# A minibinder against fungal 5-hydroxyisourate hydrolase

A tyrosine near the C-terminus of fungal 5-hydroxyisourate hydrolase marks the site considered here, a patch of strands and loops that also offers histidine, leucine and arginine side chains. An 87-residue minibinder meets it mainly with a five-stranded sheet. All structures and binding changes described here come from computational predictions, not from measurements.

Target sequence: MSAPARPFITCHVLETVSGRPAPDMRVTLSLLSPKRSNLSSPTTFTATTNSDGRVTAWQSTNDSGTSDLKSDEQMNWSLVFATEEFYGKGKTFWPEVELKFCTDKDERHYHVPLLLGPWSYTTYRGS

Starting binder sequence: QIRLWMDDDDALIVIDKPDGSTFVFHAERDDDDDDDDGGGELTVAAMVMKNGKVVAQVLFTFSFSGSVSFSDAVEEALKKAEELLSQ

Computed backbone of the complex, before any changes:
């Protein structure tokens, strides 16, 4: 069966000490701005990286995605990677890694790779 | 001392060097199917780490023709990354 369309935001975690993807990592994606209403917390999505270290689908905490945005405004996002949970307590400098980035509504997709080590990380806008 | 992971769209290569440094190379293929000639483009991030610290890094794009396989393109991009980081 065909998969659903690729979500607007995807990410990929590659672990640099092992030289392999980081599977089973909990990731939280939050829309930080614009606000969707006077809600007390931002719209949040959750996922776990698959066996290839990728997030290709999100679970919403409400029924709205980014498709309801009607503004020309840039959107600001947060991706939070549960790195201490992945590596174990005391095994990493990173209790978590949070990446904040902005997106324009005119683009169809944004990809965020994370080259993760226990003591350093690198990210960039992927494709 | 060489660790390689690759799927259809990504390659991760990590090499521990005799001098104690580690070379890390990541290439990703542009996943959009807008290439009319069957070729593609890689986005490459590579770095040298010493004592847990990044001491050199590069980010570049690498174009390849439709007659070149992804794995061959990765091999050529790796050579370029090593050359750039040796300067």
């Amino acid at each position: 069966m065909s998969a659903p369309a690729r979500p607007f935001i995807t990410c990929h975690v590659l672990e640099t000490v092992s030289g392999r993807p980081a599977p089973d990592m909990r990731v939280t994606l939050s829309l930080l701005s614009p606000k969707r209403s006077n809600l007390s917390s931002p719209t949040t999505f959750t996922a776990t990286t698959n066996s290839d270290g990728r997030v290709t689908a999100w679970q919403s905490t409400n029924d709205s995605g980014t498709s309801d945005l009607k503004s020309d405004e840039q959107m600001n996002w947060s991706l939070v990677f549960a790195t201490e949970e992945f590596y174990g307590k005391g095994k990493t400098f990173w209790p978590e890694v949070e990446l904040k980035f902005c997106t324009d509504k005119d683009e169809r997709h944004y990809h965020v790779p994370l080259l993760l080590g226990p003591w350093s990380y690198t990210t960039y806008r992927g494709s | 001392q060489i660790r390689l992971w690759m799927d259809d769209d990504d390659a991760l290569i990590v090499i521990d060097k005799p001098d104690g440094s580690t070379f890390v190379f990541h290439a990703e293929r542009d996943d959009d199917d807008d290439d009319d000639d069957g070729g593609g483009e890689l986005t490459v991030a590579a770095m040298v780490m010493k004592n847990g610290k990044v001491v050199a890094q590069v980010l570049f794009t690498f174009s390849f023709s439709g007659s070149v396989s992804f794995s061959d393109a990765v091999e050529e991009a790796l050579k370029k990354a090593e050359e750039l980081l040796s300067q």

At the outset, binder W5 rests against target H12, L14, P21 and D52, while binder H26 lies on target L14 and L115 and hydrogen-bonds to that tyrosine, Y124. Each trial is compared with the working design, the best sequence so far, and substitutions are carried forward only where stated.

## The binder's first strands

Trial 1 is L4K/K53I. Binder L4, in strand 1, only grazes target G19, and K53, in strand 5, has no lasting contact. The modelled interaction gets stronger, and this becomes the working design. The new lysine brushes target G19 and R20 and the isoleucine stays clear of the target, so the contacts do not explain the gain.

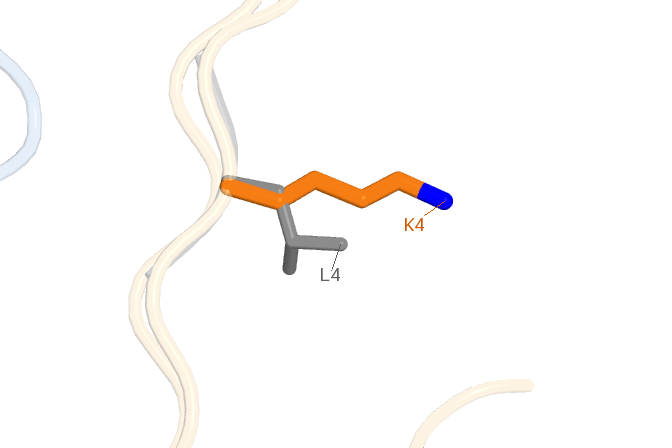
L4K, with no target residue near enough to draw; close-ups show the old side chain in gray, the new one in orange and target residues in blue. Dashes in these pictures mark polar contacts in a single prediction; the description keeps to bonds found in a majority of the models.

Trial 2 makes D10Q/R29T. Binder D10, in strand 2, rests on and hydrogen-bonds to target H12 and forms a salt bridge with target R54; R29 skims target S127. Computed binding goes down sharply. Glutamine keeps the histidine contacts but lacks the charge for the bridge, and T29 loses touch. Binder E28 also leaves target G126 and S127. New salt bridges from binder D9 and D30 to target R54 and R6 apparently cannot compensate.

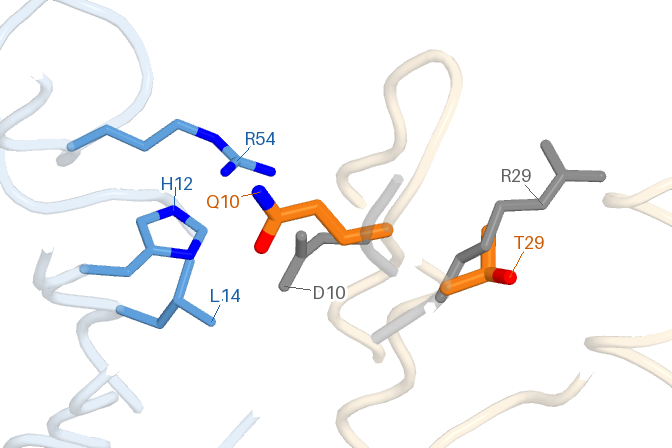
D10Q/R29T with target H12, L14 and R54.

In trial 3, L12A/M49L, the strand 2 leucine starts out against target L14, G19 and R20, and the strand 4 methionine just reaches target T16 and S120. The variant ranks far lower. Although L49 settles on target T16 and V17, A12 hardly reaches the surface, and binder W5 loses target H12 and L14. Shortening the leucine probably hollows out a nonpolar cluster that also supports the tryptophan.

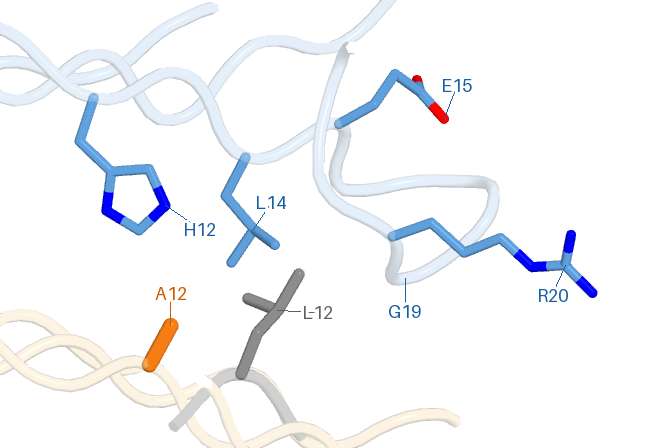
L12A with target H12, L14, E15, G19 and R20.

## The target's C-terminal stretch and nearby strands

Trial 4 introduces E28D/V54Y/Q57D. Binder E28, in strand 3, lies against target G126 and hydrogen-bonds to target S127; in strand 5, V54 and Q57 lightly touch target S120 and T122, respectively. The modelled interface deteriorates. The shorter D28 keeps only the bond to the S127 backbone, and neither strand 5 replacement holds a contact. Lost reach at position 28 may contribute, though it is not isolated.

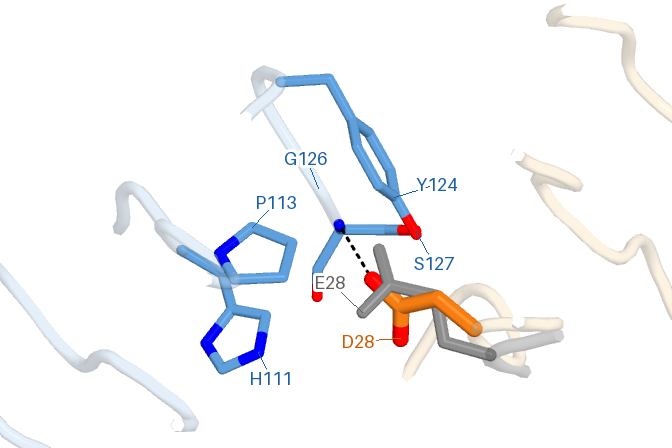
E28D with target H111, P113, Y124, G126 and S127.

Trial 5 pairs K4E/D10M, replacing the lysine that brushes target G19 and R20 and the aspartate that links target H12 and R54. The modelled interaction gets much weaker. E4 makes a backbone hydrogen bond to target R20, and M10 lies on target H12 and L14, but both polar links at position 10 vanish. Together with trial 2, this suggests that the position needs a carboxylate, whose role nonpolar bulk cannot fill.

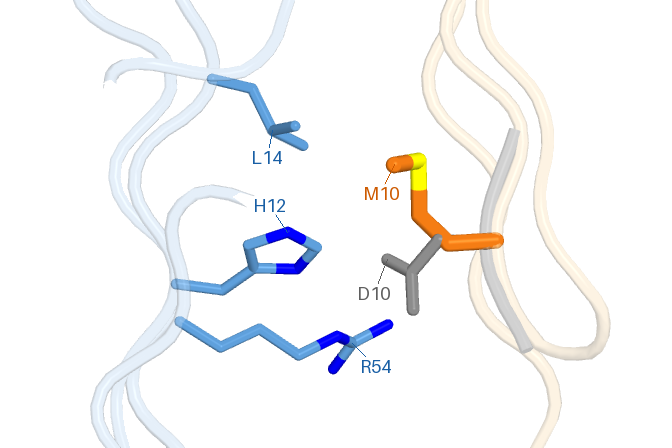
D10M with target H12, L14 and R54.

Trial 6, E28Y/T43L/A45V, alters the glutamate at target G126 and S127 and the strand 4 residues resting on target Y124. Computed binding goes down. Y28 lies against target H111 and G126 without the S127 hydrogen bonds, L43 stays on Y124, and V45 reaches target L115 as well. Binder M47 and L59 lose target T122 and Y124, respectively, so the added bulk may be lifting neighbors off the surface.

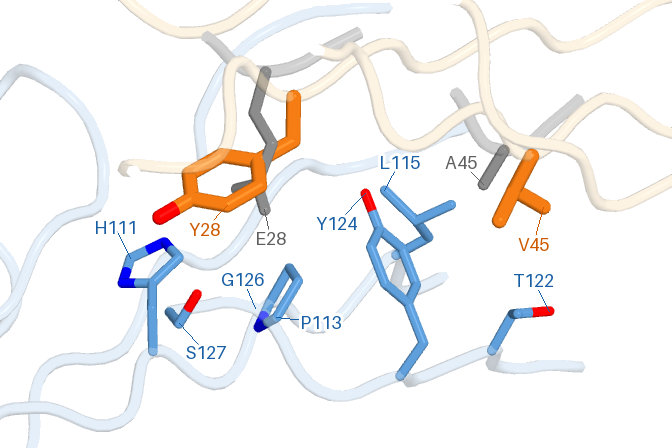
E28Y/A45V with target H111, P113, L115, T122, Y124, G126 and S127.

Trial 7 is R29F/D30H/A45G. Binder R29 skims target S127, loop residue D30 rests against it, and A45 sits on target Y124. This combination ranks lower. H30 stays on the serine, F29 makes no stable contact, and G45 nearly loses the tyrosine; binder E28 also gives up a hydrogen bond to S127. Glycine removes a methyl group from the interface and tends to loosen strands, which could account for part of the loss.

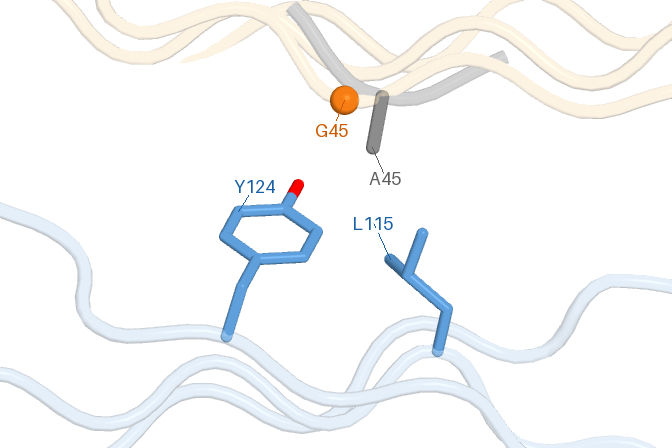
A45G with target L115 and Y124.

In trial 8, T43L/Q57S replaces the threonine on target Y124 and the glutamine at the edge of target T122. Computed binding is essentially unchanged. L43 extends to target G126 while keeping Y124, and S57 is out of contact. Position 43 seems to accept leucine, making it a less likely cause of the decline in trial 6.

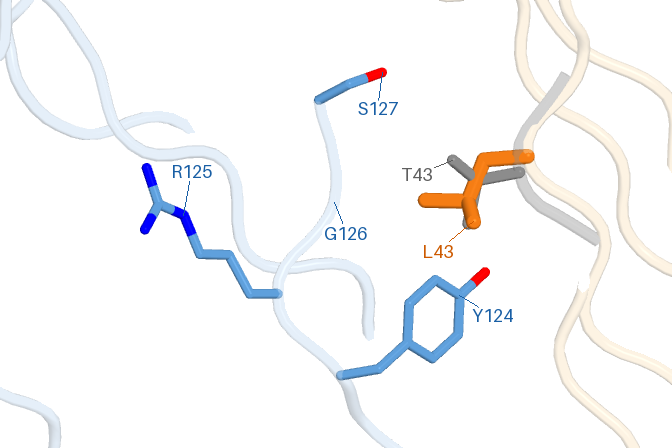
T43L with target Y124, R125, G126 and S127.

## The loops around target V17 and S120

Trial 9 makes M49L/S65E. The methionine just reaches target T16 and S120, and S65, in a binder loop, has no persistent contact. The variant ranks about level with the working design. L49 only grazes S120, and E65 remains off the interface. This apparent tolerance of M49L points to L12A as the main problem in trial 3.

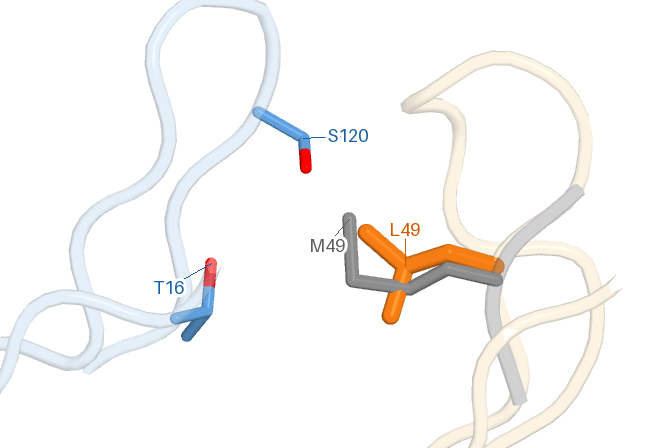
M49L with target T16 and S120.

Trial 10 is R3K/M47A. Binder R3, in strand 1, hydrogen-bonds to the backbone of target V17 and S18 and lies against S18, while M47, in strand 4, rests on target T122. The modelled interaction gets weaker. Lysine keeps the V17 bond but not the S18 bond, and alanine falls short of T122. Arginine's broad guanidinium group may span this loop better, but either substitution could be responsible.

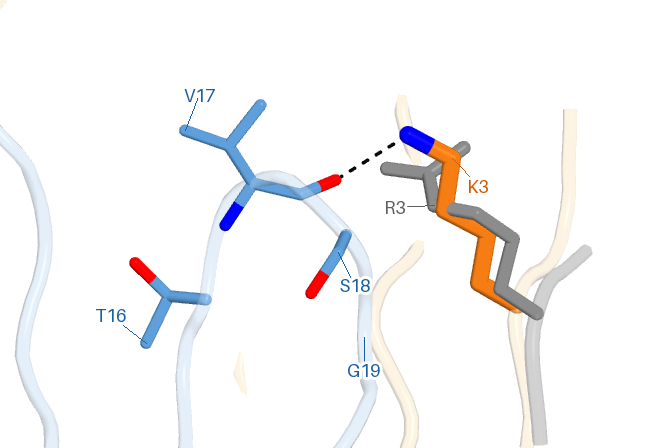
R3K with target T16, V17, S18 and G19.

Trial 11, R3M/D7L, changes the same arginine and a binder loop aspartate that pairs with target R54 while sitting near the like-charged target D52. The modelled interface deteriorates greatly. M3 and L7 merely rest against target S18 and D52, respectively, and binder E28 moves from target G126 and S127 to R54 and H111. Stripping polar partners from both the backbone loop and the arginine is the likely cost.

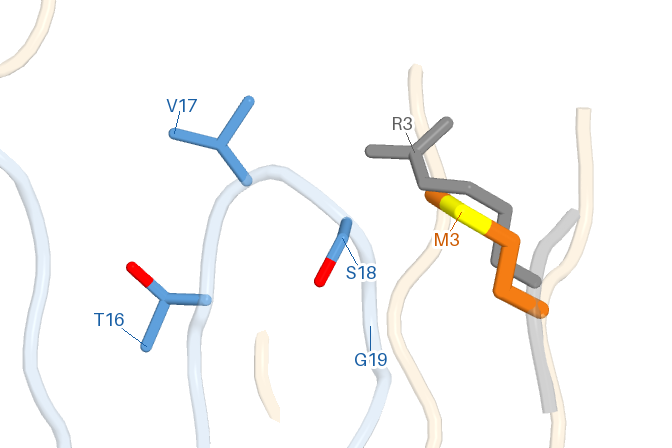
R3M with target T16, V17, S18 and G19.

Trial 12 combines D7N/M49K/V54I. Binder D7 bridges to target R54, M49 grazes target T16 and S120, and V54 grazes S120. Computed binding goes up, and all three substitutions enter the working design. K49 hydrogen-bonds to T16 and S120, I54 fits against S120, and binder Q57 gains a hydrogen bond to target T122. N7 loses the salt bridge, but binder E28 takes up R54 and bonds to target H111. A lysine amine suits a hydroxyl-rich patch, so the firmer hold there plausibly drives the gain, although no substitution is isolated.

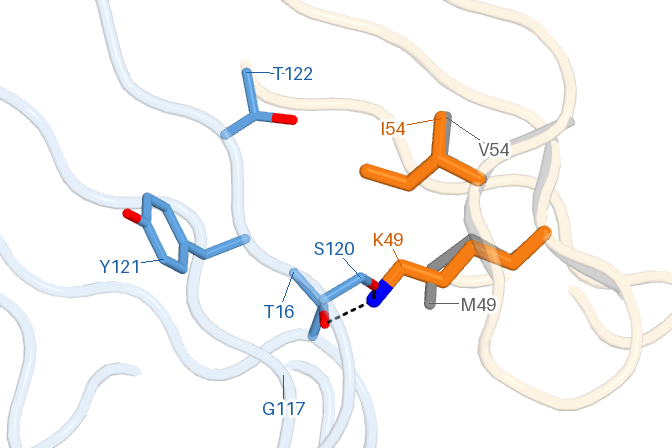
M49K/V54I with target T16, G117, S120, Y121 and T122.

Trial 13 introduces R3W/D9Y/G52Y. Here binder R3 bonds to the target V17 backbone; among the binder's loop residues, D9 skims target R54 and G52 makes a backbone hydrogen bond to target S120. The design ranks lower. Y52 keeps that bond and adds contact with target W119, and Y9 still skims R54, but W3 only brushes target V17, S18 and G19. The missing V17 hydrogen bond may outweigh the extra aromatic contact.

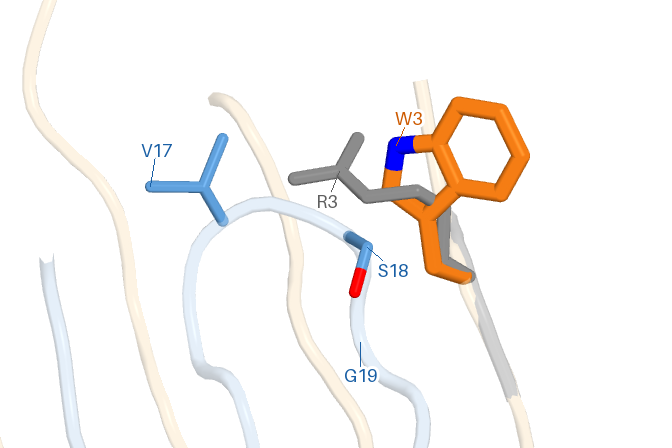
R3W with target V17, S18 and G19.

In trial 14, V14P/K49F replaces the strand 2 valine on target G19 and the lysine bonded to target T16 and S120. The modelled interaction becomes far weaker. No reliable binding arrangement emerges, so new contacts cannot be read. On general grounds, proline disrupts strand hydrogen bonding, and phenylalanine cannot supply the lysine's polar links.

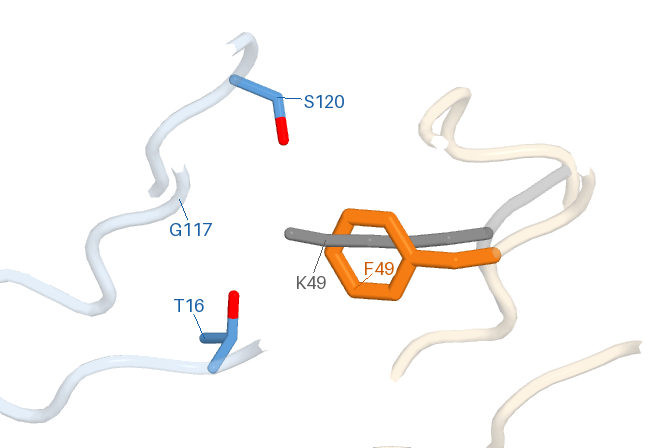
K49F with target T16, G117 and S120.

## Binder strand 2 and the region around target R54

Trial 15 is V14K/E28L/Q57F. Binder V14 sits on target G19, E28 now bonds to target H12 and H111 and pairs with target R54, and Q57 bonds to target T122. Computed binding drops steeply. L28 makes only glancing contacts, and F57 lies on T122 without a hydrogen bond. K14 bonds to the target V17 backbone, while binder R3 loses that bond and ends up near the like-charged target R20. Lost polar links and this displacement probably both count.

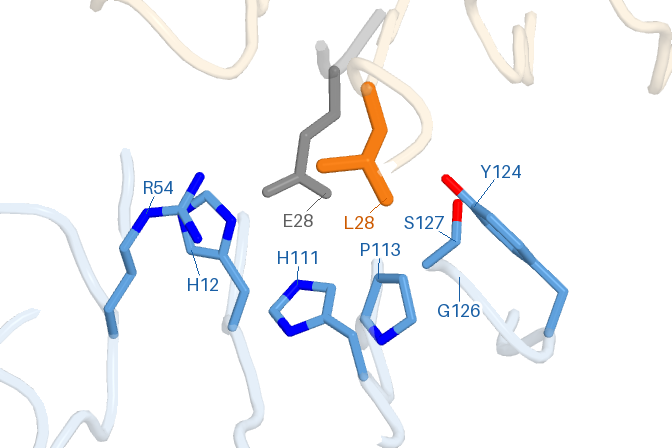
E28L with target H12, R54, H111, P113, Y124, G126 and S127.

Trial 16 makes N7D/E82K. Binder N7 just touches target D52, and E82, in the binder's helix, is away from the interface. The modelled interface improves, and the working design takes both substitutions. D7 regains its salt bridge with target R54, binder W5 and D10 settle back onto target H12, and binder E28 returns to the target S127 backbone. As K82 makes no contact, the aspartate is the likelier cause, despite its closeness to D52. Trial 12 may therefore have gained in spite of D7N.

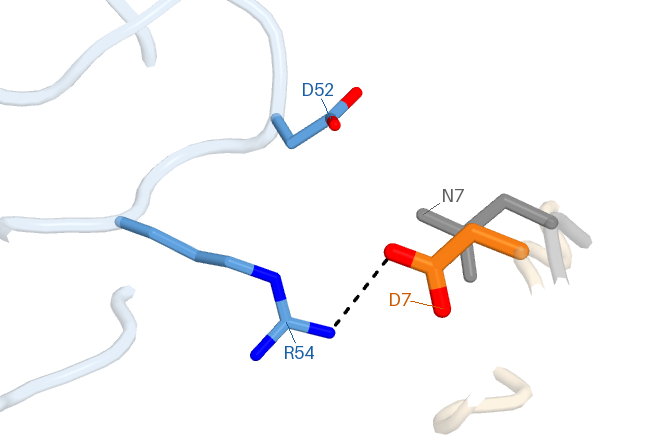
N7D with target D52 and R54.

Trial 17 is L12A/V14F/A45E. Binder L12 lies on target L14, G19 and R20, V14 on target G19, and A45 lightly against target L115 and Y124. The variant ranks far lower. The predicted complex is too uncertain to assign contacts. A cavity at position 12, crowding at 14 and a charge facing nonpolar surface at 45 are all possible causes.

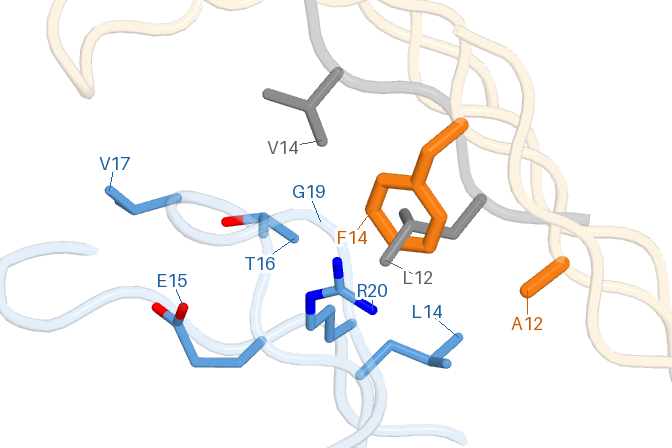
L12A/V14F with target L14, E15, T16, V17, G19 and R20.

## The interface as a whole

The best design is that of trial 16, carrying L4K/M49K/K53I/V54I/E82K relative to the start, with position 7 back at aspartate. It ranks far higher than the starting binder, and its interface is predicted with confidence.

Final binder sequence: QIRKWMDDDDALIVIDKPDGSTFVFHAERDDDDDDDDGGGELTVAAMVKKNGIIVAQVLFTFSFSGSVSFSDAVEEALKKAKELLSQ

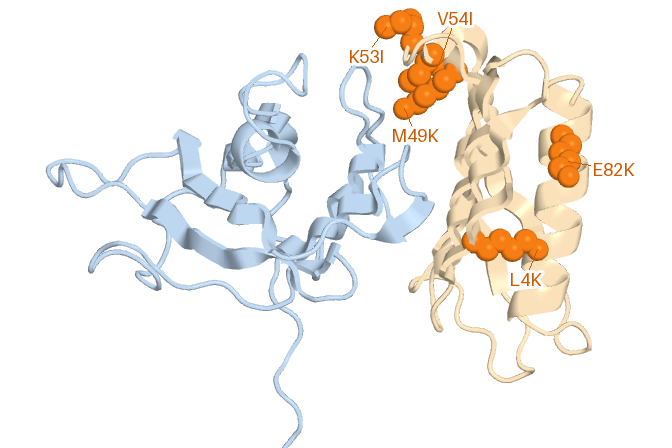
The final complex, with the target in pale blue, the binder in pale orange and side chains that differ from the start as orange spheres.

The predictions favor a well-filled nonpolar center around target L14, supplied by binder W5, L12 and H26, with a compact valine at binder position 14 over target G19. W5 and H26 are never varied, so their importance is inferred from contacts alone. Near target Y124, alanine is preferred at binder position 45, while position 43 tolerates threonine or leucine.

Around this center, the predictions favor polar side chains matched to their partners: aspartates at binder positions 7 and 10 for target R54 and H12, arginine at 3 for the target V17 and S18 backbone, and glutamate at 28 for target S127. Binder K49, I54 and Q57 suit the patch formed by target T16, S120 and T122. Because substitutions always come in groups, these individual preferences remain inferences. The predictions argue against shortening binder L12, removing the charge of D10, putting proline or long or bulky side chains at position 14, and trading the polar links of R3, E28 or K49 for nonpolar bulk.